Nanobody mutations against the FliG C-terminal domain

The target was the flagellar motor switch protein FliG C-terminal domain-containing protein from Candidatus Levybacteria.

Target sequence: MKHKHFYSHLIQSTDITLEIAELDIQKQERVNLLSLFEVNIHASVVSAVLDELSPEDKKIFLKHLSEGNHKKLWQHLNQKIKNANRKIENTIKRVKKELLEDIQEAKKLKKKSKSF

Starting nanobody, numbered sequentially along the chain: QVQLQESGGGLVQAGGSLRLSCAASGRDRSVLVMGWFRQAPGTEREFVAAINVIDVFPYYADSVKGRFTISIDKAKNTVYLQMNSLKPEDTAVYYCAADGRRRRRRFRWYWGQGTQVTVSS

All structures here were modeled, so every effect on binding is a prediction rather than a measurement.

1. Think of p.Asp55Tyr as a predicted downgrade from the template, meaning the best design so far, here the starting nanobody. Asp55, in CDR2, had hydrogen-bonded to target His42 and rested against Leu65. The mutant could not be placed reliably on the target, perhaps because a bulky phenol did not fit where a short carboxylate had sat.

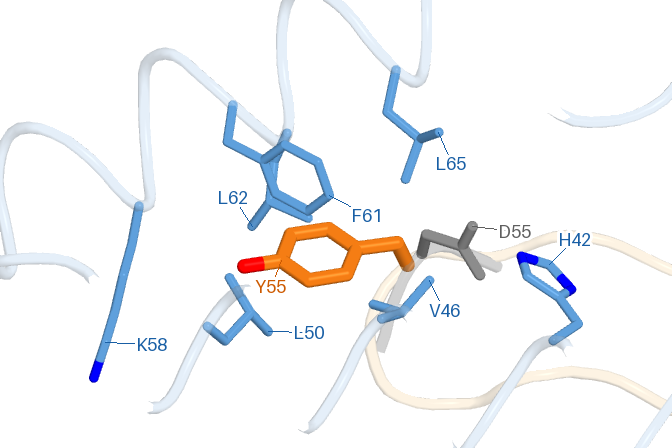
Binder p.Asp55Tyr overlaid on the template pose near target His42 and Leu65, with the old side chain gray, the new one orange and target residues blue. Throughout, dashed lines are the polar contacts of just the one model drawn; the text follows the consensus of the predictions, so the two can differ.

2. Relative to the template, p.Phe57Gly greatly weakened the predicted association. The CDR2 phenyl ring had lain against target Lys4 and His5, in a loop, and His42, in a helix. Glycine left nothing to bridge the two elements, which probably explains why no convincing pose emerged.

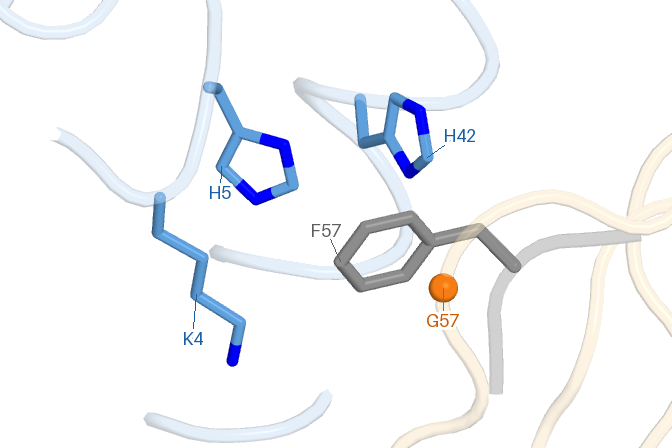
Binder p.Phe57Gly overlaid on the template pose, with target Lys4, His5 and His42.

3. Judged against the template, p.Phe57Pro conferred much poorer predicted binding, again without a dependable pose. Proline restricts the backbone whereas glycine frees it, so their shared result pointed to the missing aromatic ring against target Lys4, His5 and His42.

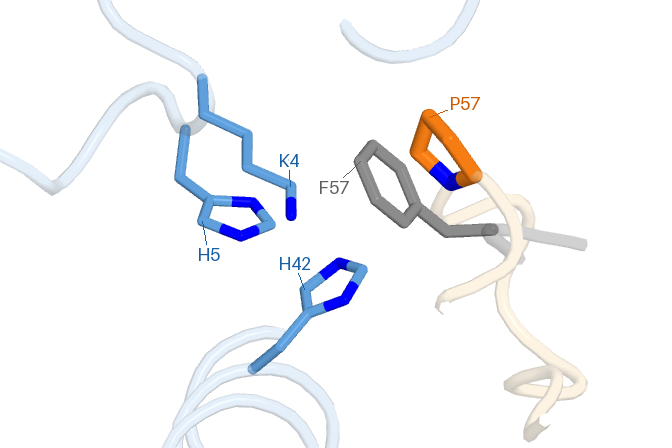
Binder p.Phe57Pro overlaid on the template pose, beside target Lys4, His5 and His42.

4. p.Trp109Arg amounted to a downgrade in modeled binding. Trp109, in CDR3, had covered target Leu36, and the mutant had no well-defined placement. A flexible, charged side chain was presumably a poor substitute for a flat ring on that hydrophobic spot.

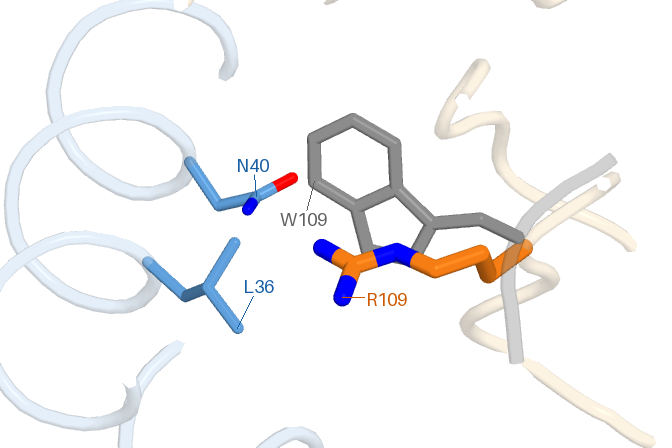
Binder p.Trp109Arg with target Leu36 and Asn40.

5. Compared with the template, p.Asp55Glu sharply weakened the computed association and left the pose uncertain. Glutamate kept the charge but added a methylene, suggesting that the fit against target His42 and Leu65 depended on side-chain length and that a negative charge alone was insufficient.

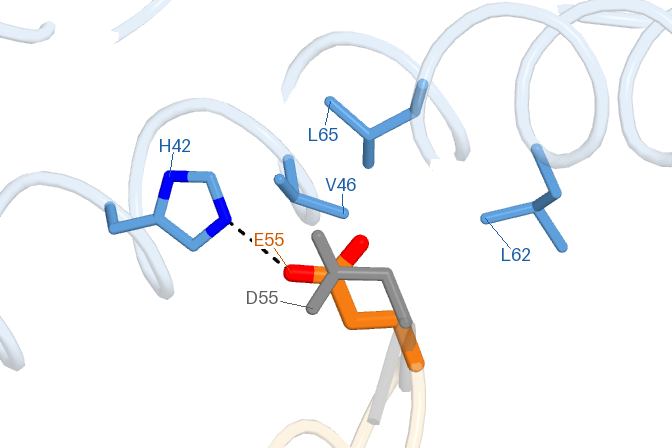
Binder p.Asp55Glu among target His42, Val46, Leu62 and Leu65.

6. Set against the template, p.Arg105Glu diminished predicted binding. This CDR3 arginine had only grazed target Asp102, yet the mutant could not be docked with certainty. So slight a contact hardly explained the result; repulsion between the new carboxylate and the target's nearby acidic residues was more plausible.

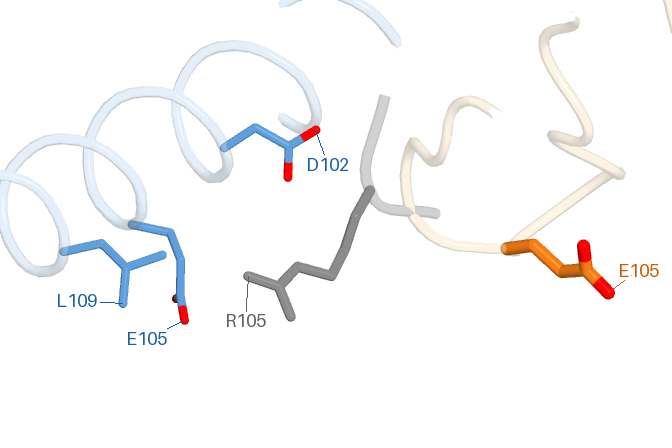
Binder p.Arg105Glu overlaid on the template pose, near target Asp102, Glu105 and Leu109.

7. Think of p.Tyr59Leu as a step down in predicted binding. Tyr59, in CDR2, had nestled against target His5, Glu38, Val39 and His42 and hydrogen-bonded to His42. Leucine offered hydrophobic bulk but neither the flat face nor the hydroxyl, and no reliable pose was found.

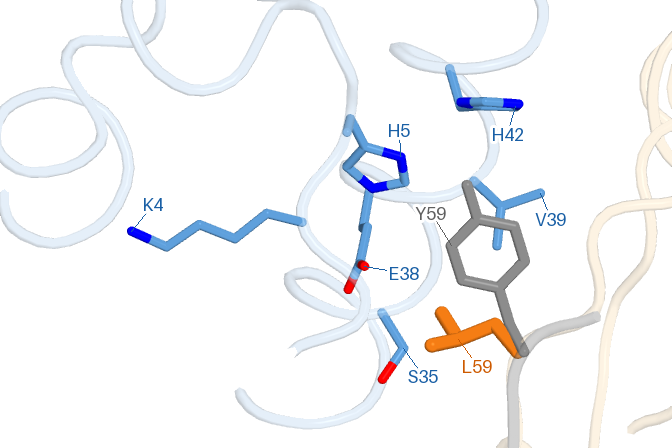
Binder p.Tyr59Leu with target His5, Glu38, Val39 and His42.

8. Relative to the template, p.Arg106Lys left the modeled association essentially unaltered. The CDR3 arginine had brushed target Asp102, and lysine lightly touched target Asp102 and Glu105. Either cation apparently suited this acidic edge, and the template kept arginine.

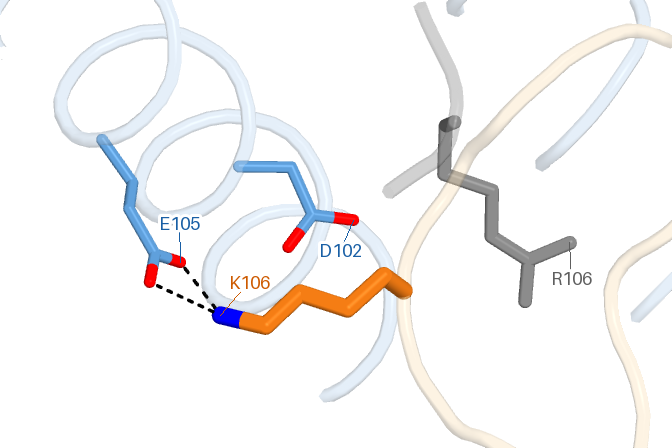
Binder p.Arg106Lys near target Asp102 and Glu105, with the template overlaid on the mutant pose.

9. Judged against the template, p.Tyr59Ala conferred weaker predicted binding and gave no trustworthy pose. A methyl group could replace neither the tyrosine's packing nor its hydrogen bond to target His42. Together with the leucine mutant, this argued for tyrosine itself, without separating the contributions of ring and hydroxyl.

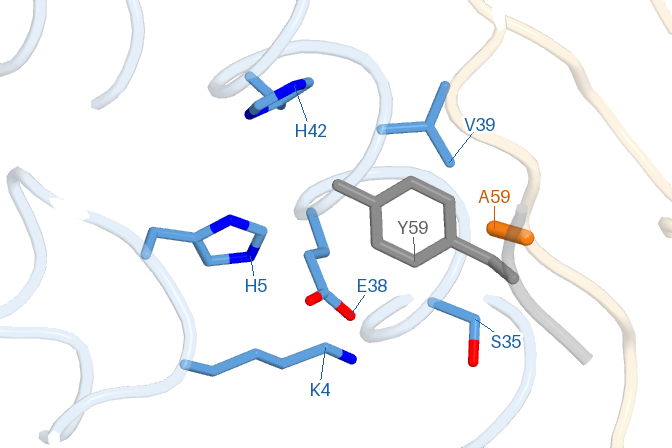
Binder p.Tyr59Ala facing target His5, Glu38, Val39 and His42.

10. p.Ala50Trp was an upgrade in predicted binding. Ala50, in CDR2, had touched only target Val39, whereas tryptophan lay against both Val39 and Ser35 and hydrogen-bonded to Ser35. The indole probably filled unused space along the helix while offering a polar partner to the serine. Elsewhere, binder Asp99 gained a hydrogen bond to target Asn40, binder Glu44 reached target Gln26, and binder Phe37 exchanged target Leu36 for Asn32. This mutant became the template.

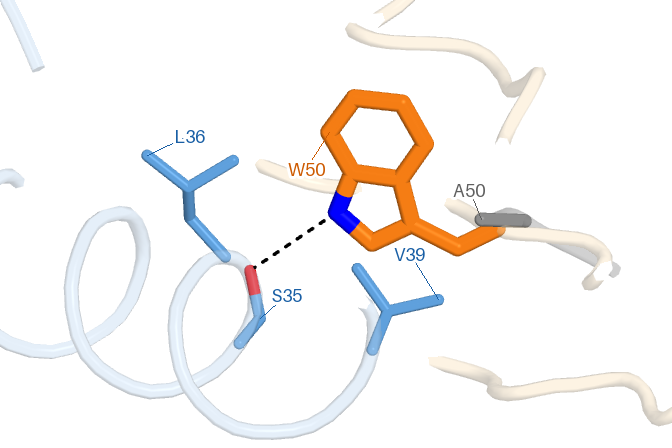
Binder p.Ala50Trp against target Ser35, Leu36 and Val39.

11. Compared with the new template, p.Trp109Tyr greatly strengthened the predicted association and was carried forward. The tryptophan had by then been touching target Leu36 and Phe116; tyrosine retained only Leu36, and binder Phe107 lost a backbone hydrogen bond to target Asp102. These contacts did not explain the gain. Given the arginine result, the site may have preferred an aromatic ring, with the smaller one fitting more easily.

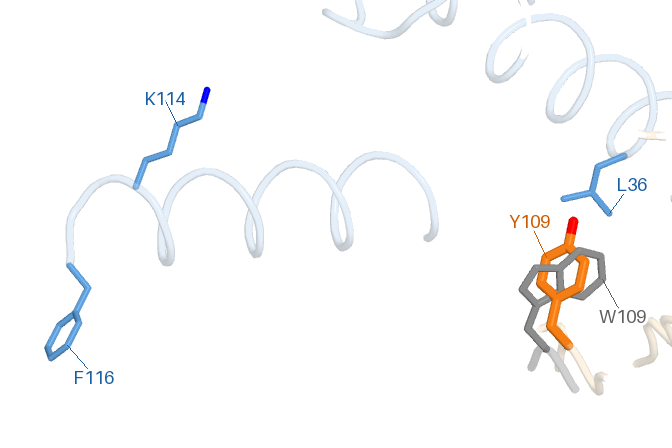
Binder p.Trp109Tyr with target Leu36, Lys114 and Phe116.

12. Measured against that template in the models, p.Asn52Thr improved predicted binding and was also retained. Asn52, in CDR2, had contacted target His42 and Ala43, while threonine touched only His42. No new contact accounted for the improvement, although a compact, beta-branched residue might have steadied the loop.

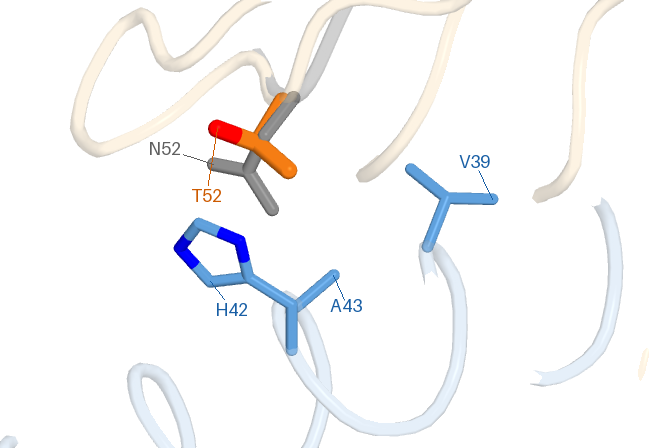
Binder p.Asn52Thr beside target Val39, His42 and Ala43.

13. Think of p.Asp55Thr as a loss in modeled binding. Threonine preserved the hydrogen bond to target His42 and the contact with Leu65, but packed against Val46 instead of His42. Binder Ile54 meanwhile lost its packing on target Val46, and binder Tyr59 its packing on His42. The branched side chain seemed to disturb its neighbors, so keeping the hydrogen bond was not enough.

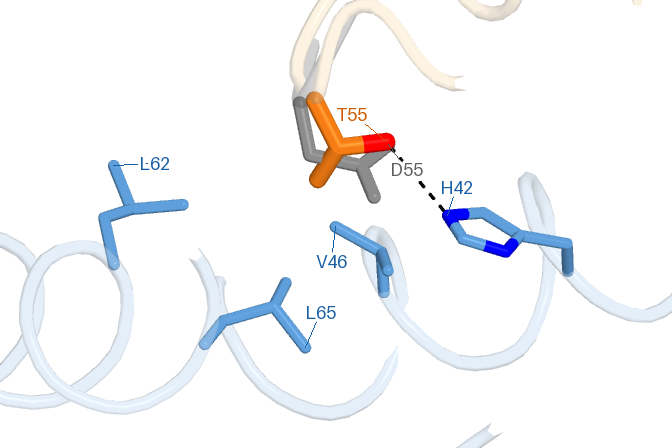
Binder p.Asp55Thr among target His42, Val46, Leu62 and Leu65.

14. Relative to the template, p.Phe107Tyr made no real difference to the predicted association. This CDR3 phenylalanine had sat against target Asn40, Val95, Glu98 and Leu99. Tyrosine kept only Leu99 but gained a backbone hydrogen bond to target Asp102, while binder Glu44 came near the like-charged target Glu29. Gains and losses may have canceled, and phenylalanine stayed.

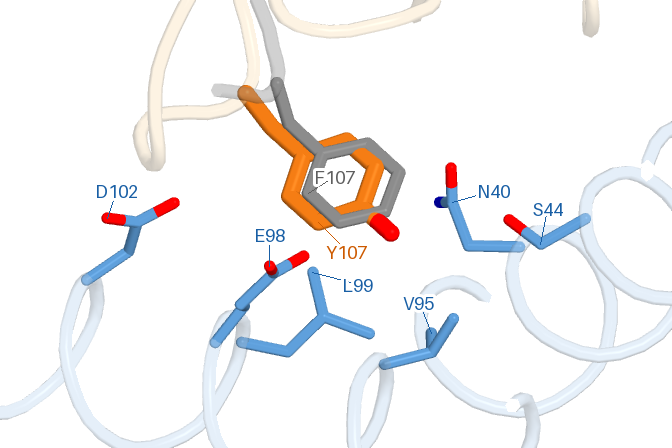
Binder p.Phe107Tyr with target Asn40, Val95, Glu98, Leu99 and Asp102.

15. Judged against the template, p.Arg105Ser conferred no appreciable change in computed binding and was not adopted. Arginine had skimmed target Glu98, serine made no persistent contact, and binder Glu44 again approached target Glu29. The positive charge looked dispensable, which suggested that the earlier glutamate mutant had suffered from adding a negative one.

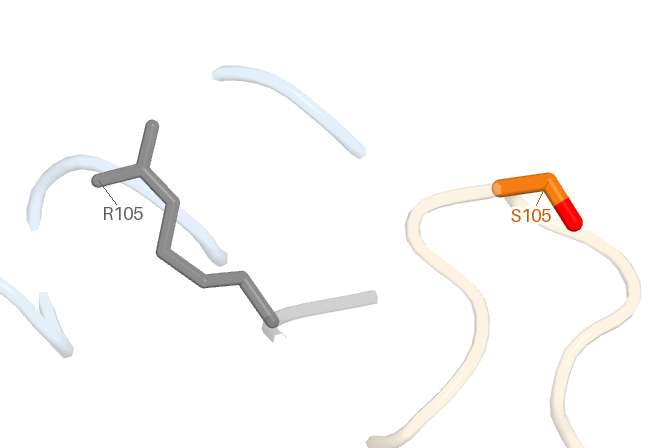
Binder p.Arg105Ser, with the template overlaid on the mutant pose and no target residue close enough to draw.

16. p.Asp55His was a large downgrade in predicted binding, with no credible pose. Histidine can form hydrogen bonds, but its ring was probably too large for the aspartate's place between target His42 and Leu65. Tyrosine and glutamate had likewise been longer than aspartate, and only the short threonine had preserved a clear pose.

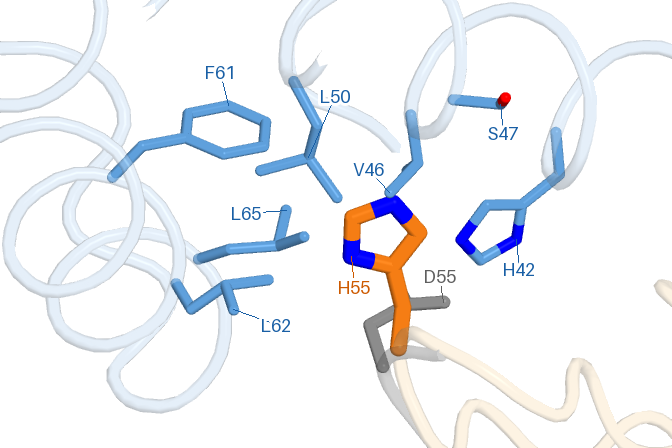
Binder p.Asp55His overlaid on the template pose, near target His42, Val46 and Leu65.

17. Compared with the template, p.Val33Ile left the modeled association about the same. In CDR1, valine had touched target Val39, and isoleucine extended to Asn40 and Ala43 as well. There was evidently room for another carbon, but the wider contact brought no clear benefit, and valine remained.

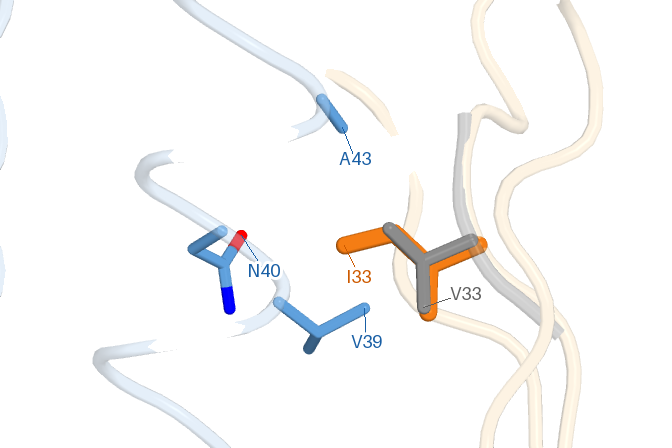
Binder p.Val33Ile against target Val39, Asn40 and Ala43.

18. Set against the template, p.Arg101Lys produced no notable change in predicted binding. The CDR3 arginine had been close to the like-charged target Arg94, whereas lysine made no lasting contact. Any relief from repulsion may have been offset by binder Glu44 losing its hydrogen bond to the backbone of target Glu29. The template was unchanged.

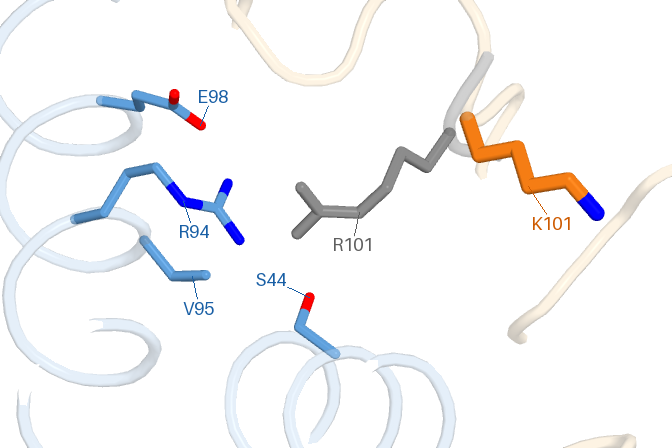
Binder p.Arg101Lys near target Arg94, Val95 and Glu98.

19. Think of p.Arg103Lys as neutral for predicted binding. Neither side chain at this CDR3 position engaged the target consistently. Binder Arg101 gained a salt bridge to target Asp102, while binder Glu44 moved near the like-charged target Glu29, with no apparent net effect. The mutation was not kept.

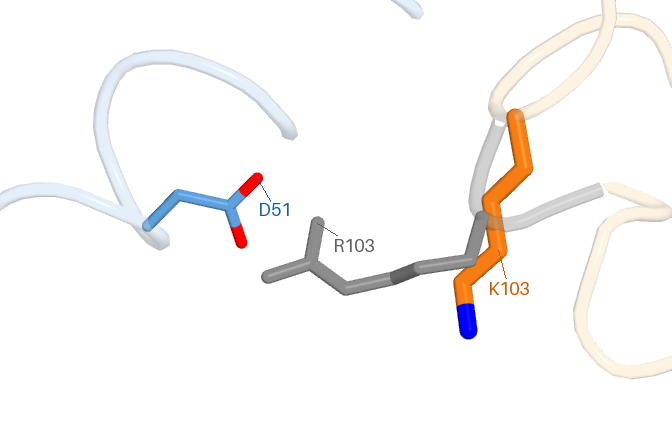
Binder p.Arg103Lys with target Asp51.

The best design was therefore p.Ala50Trp + p.Asn52Thr + p.Trp109Tyr, predicted to bind far better than the starting nanobody, with a confidently modeled interface.

Final sequence: QVQLQESGGGLVQAGGSLRLSCAASGRDRSVLVMGWFRQAPGTEREFVAWITVIDVFPYYADSVKGRFTISIDKAKNTVYLQMNSLKPEDTAVYYCAADGRRRRRRFRYYWGQGTQVTVSS

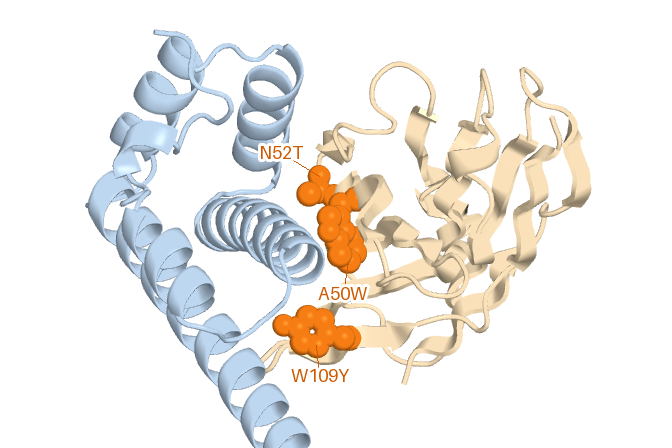
The final complex, with the target pale blue, the binder pale orange and the side chains that differ from the start as orange spheres.

The predictions favored a binder that covered the target helix bearing Ser35, Leu36, Val39 and His42 with well-fitted aromatic rings. On the binder, that meant tryptophan at 50 for packing and a hydrogen bond to target Ser35, tyrosine at 109 over target Leu36, and Phe57 and Tyr59 spanning target His42 and the Lys4–His5 loop. Close to His42, the models preferred small polar binder residues: threonine at 52 and, above all, aspartate at 55. Binder Phe107 added packing around target Val95 and Leu99, though tyrosine served about equally. Binder Ile54 and the framework backbone hydrogen bonds from Arg45 and Phe47 to target Asn32 also contributed contacts, but were never tested.

The models disfavored lengthening or branching binder residue 55, removing the rings at 57 or 59, placing arginine at 109, and putting an acid at 105 near the target's acidic patch. Conservative changes at 33, 101, 103 and 106 were tolerated without gain. Across this target, additional contacts alone were a poor guide to predicted binding, and side-chain shape appeared to matter more.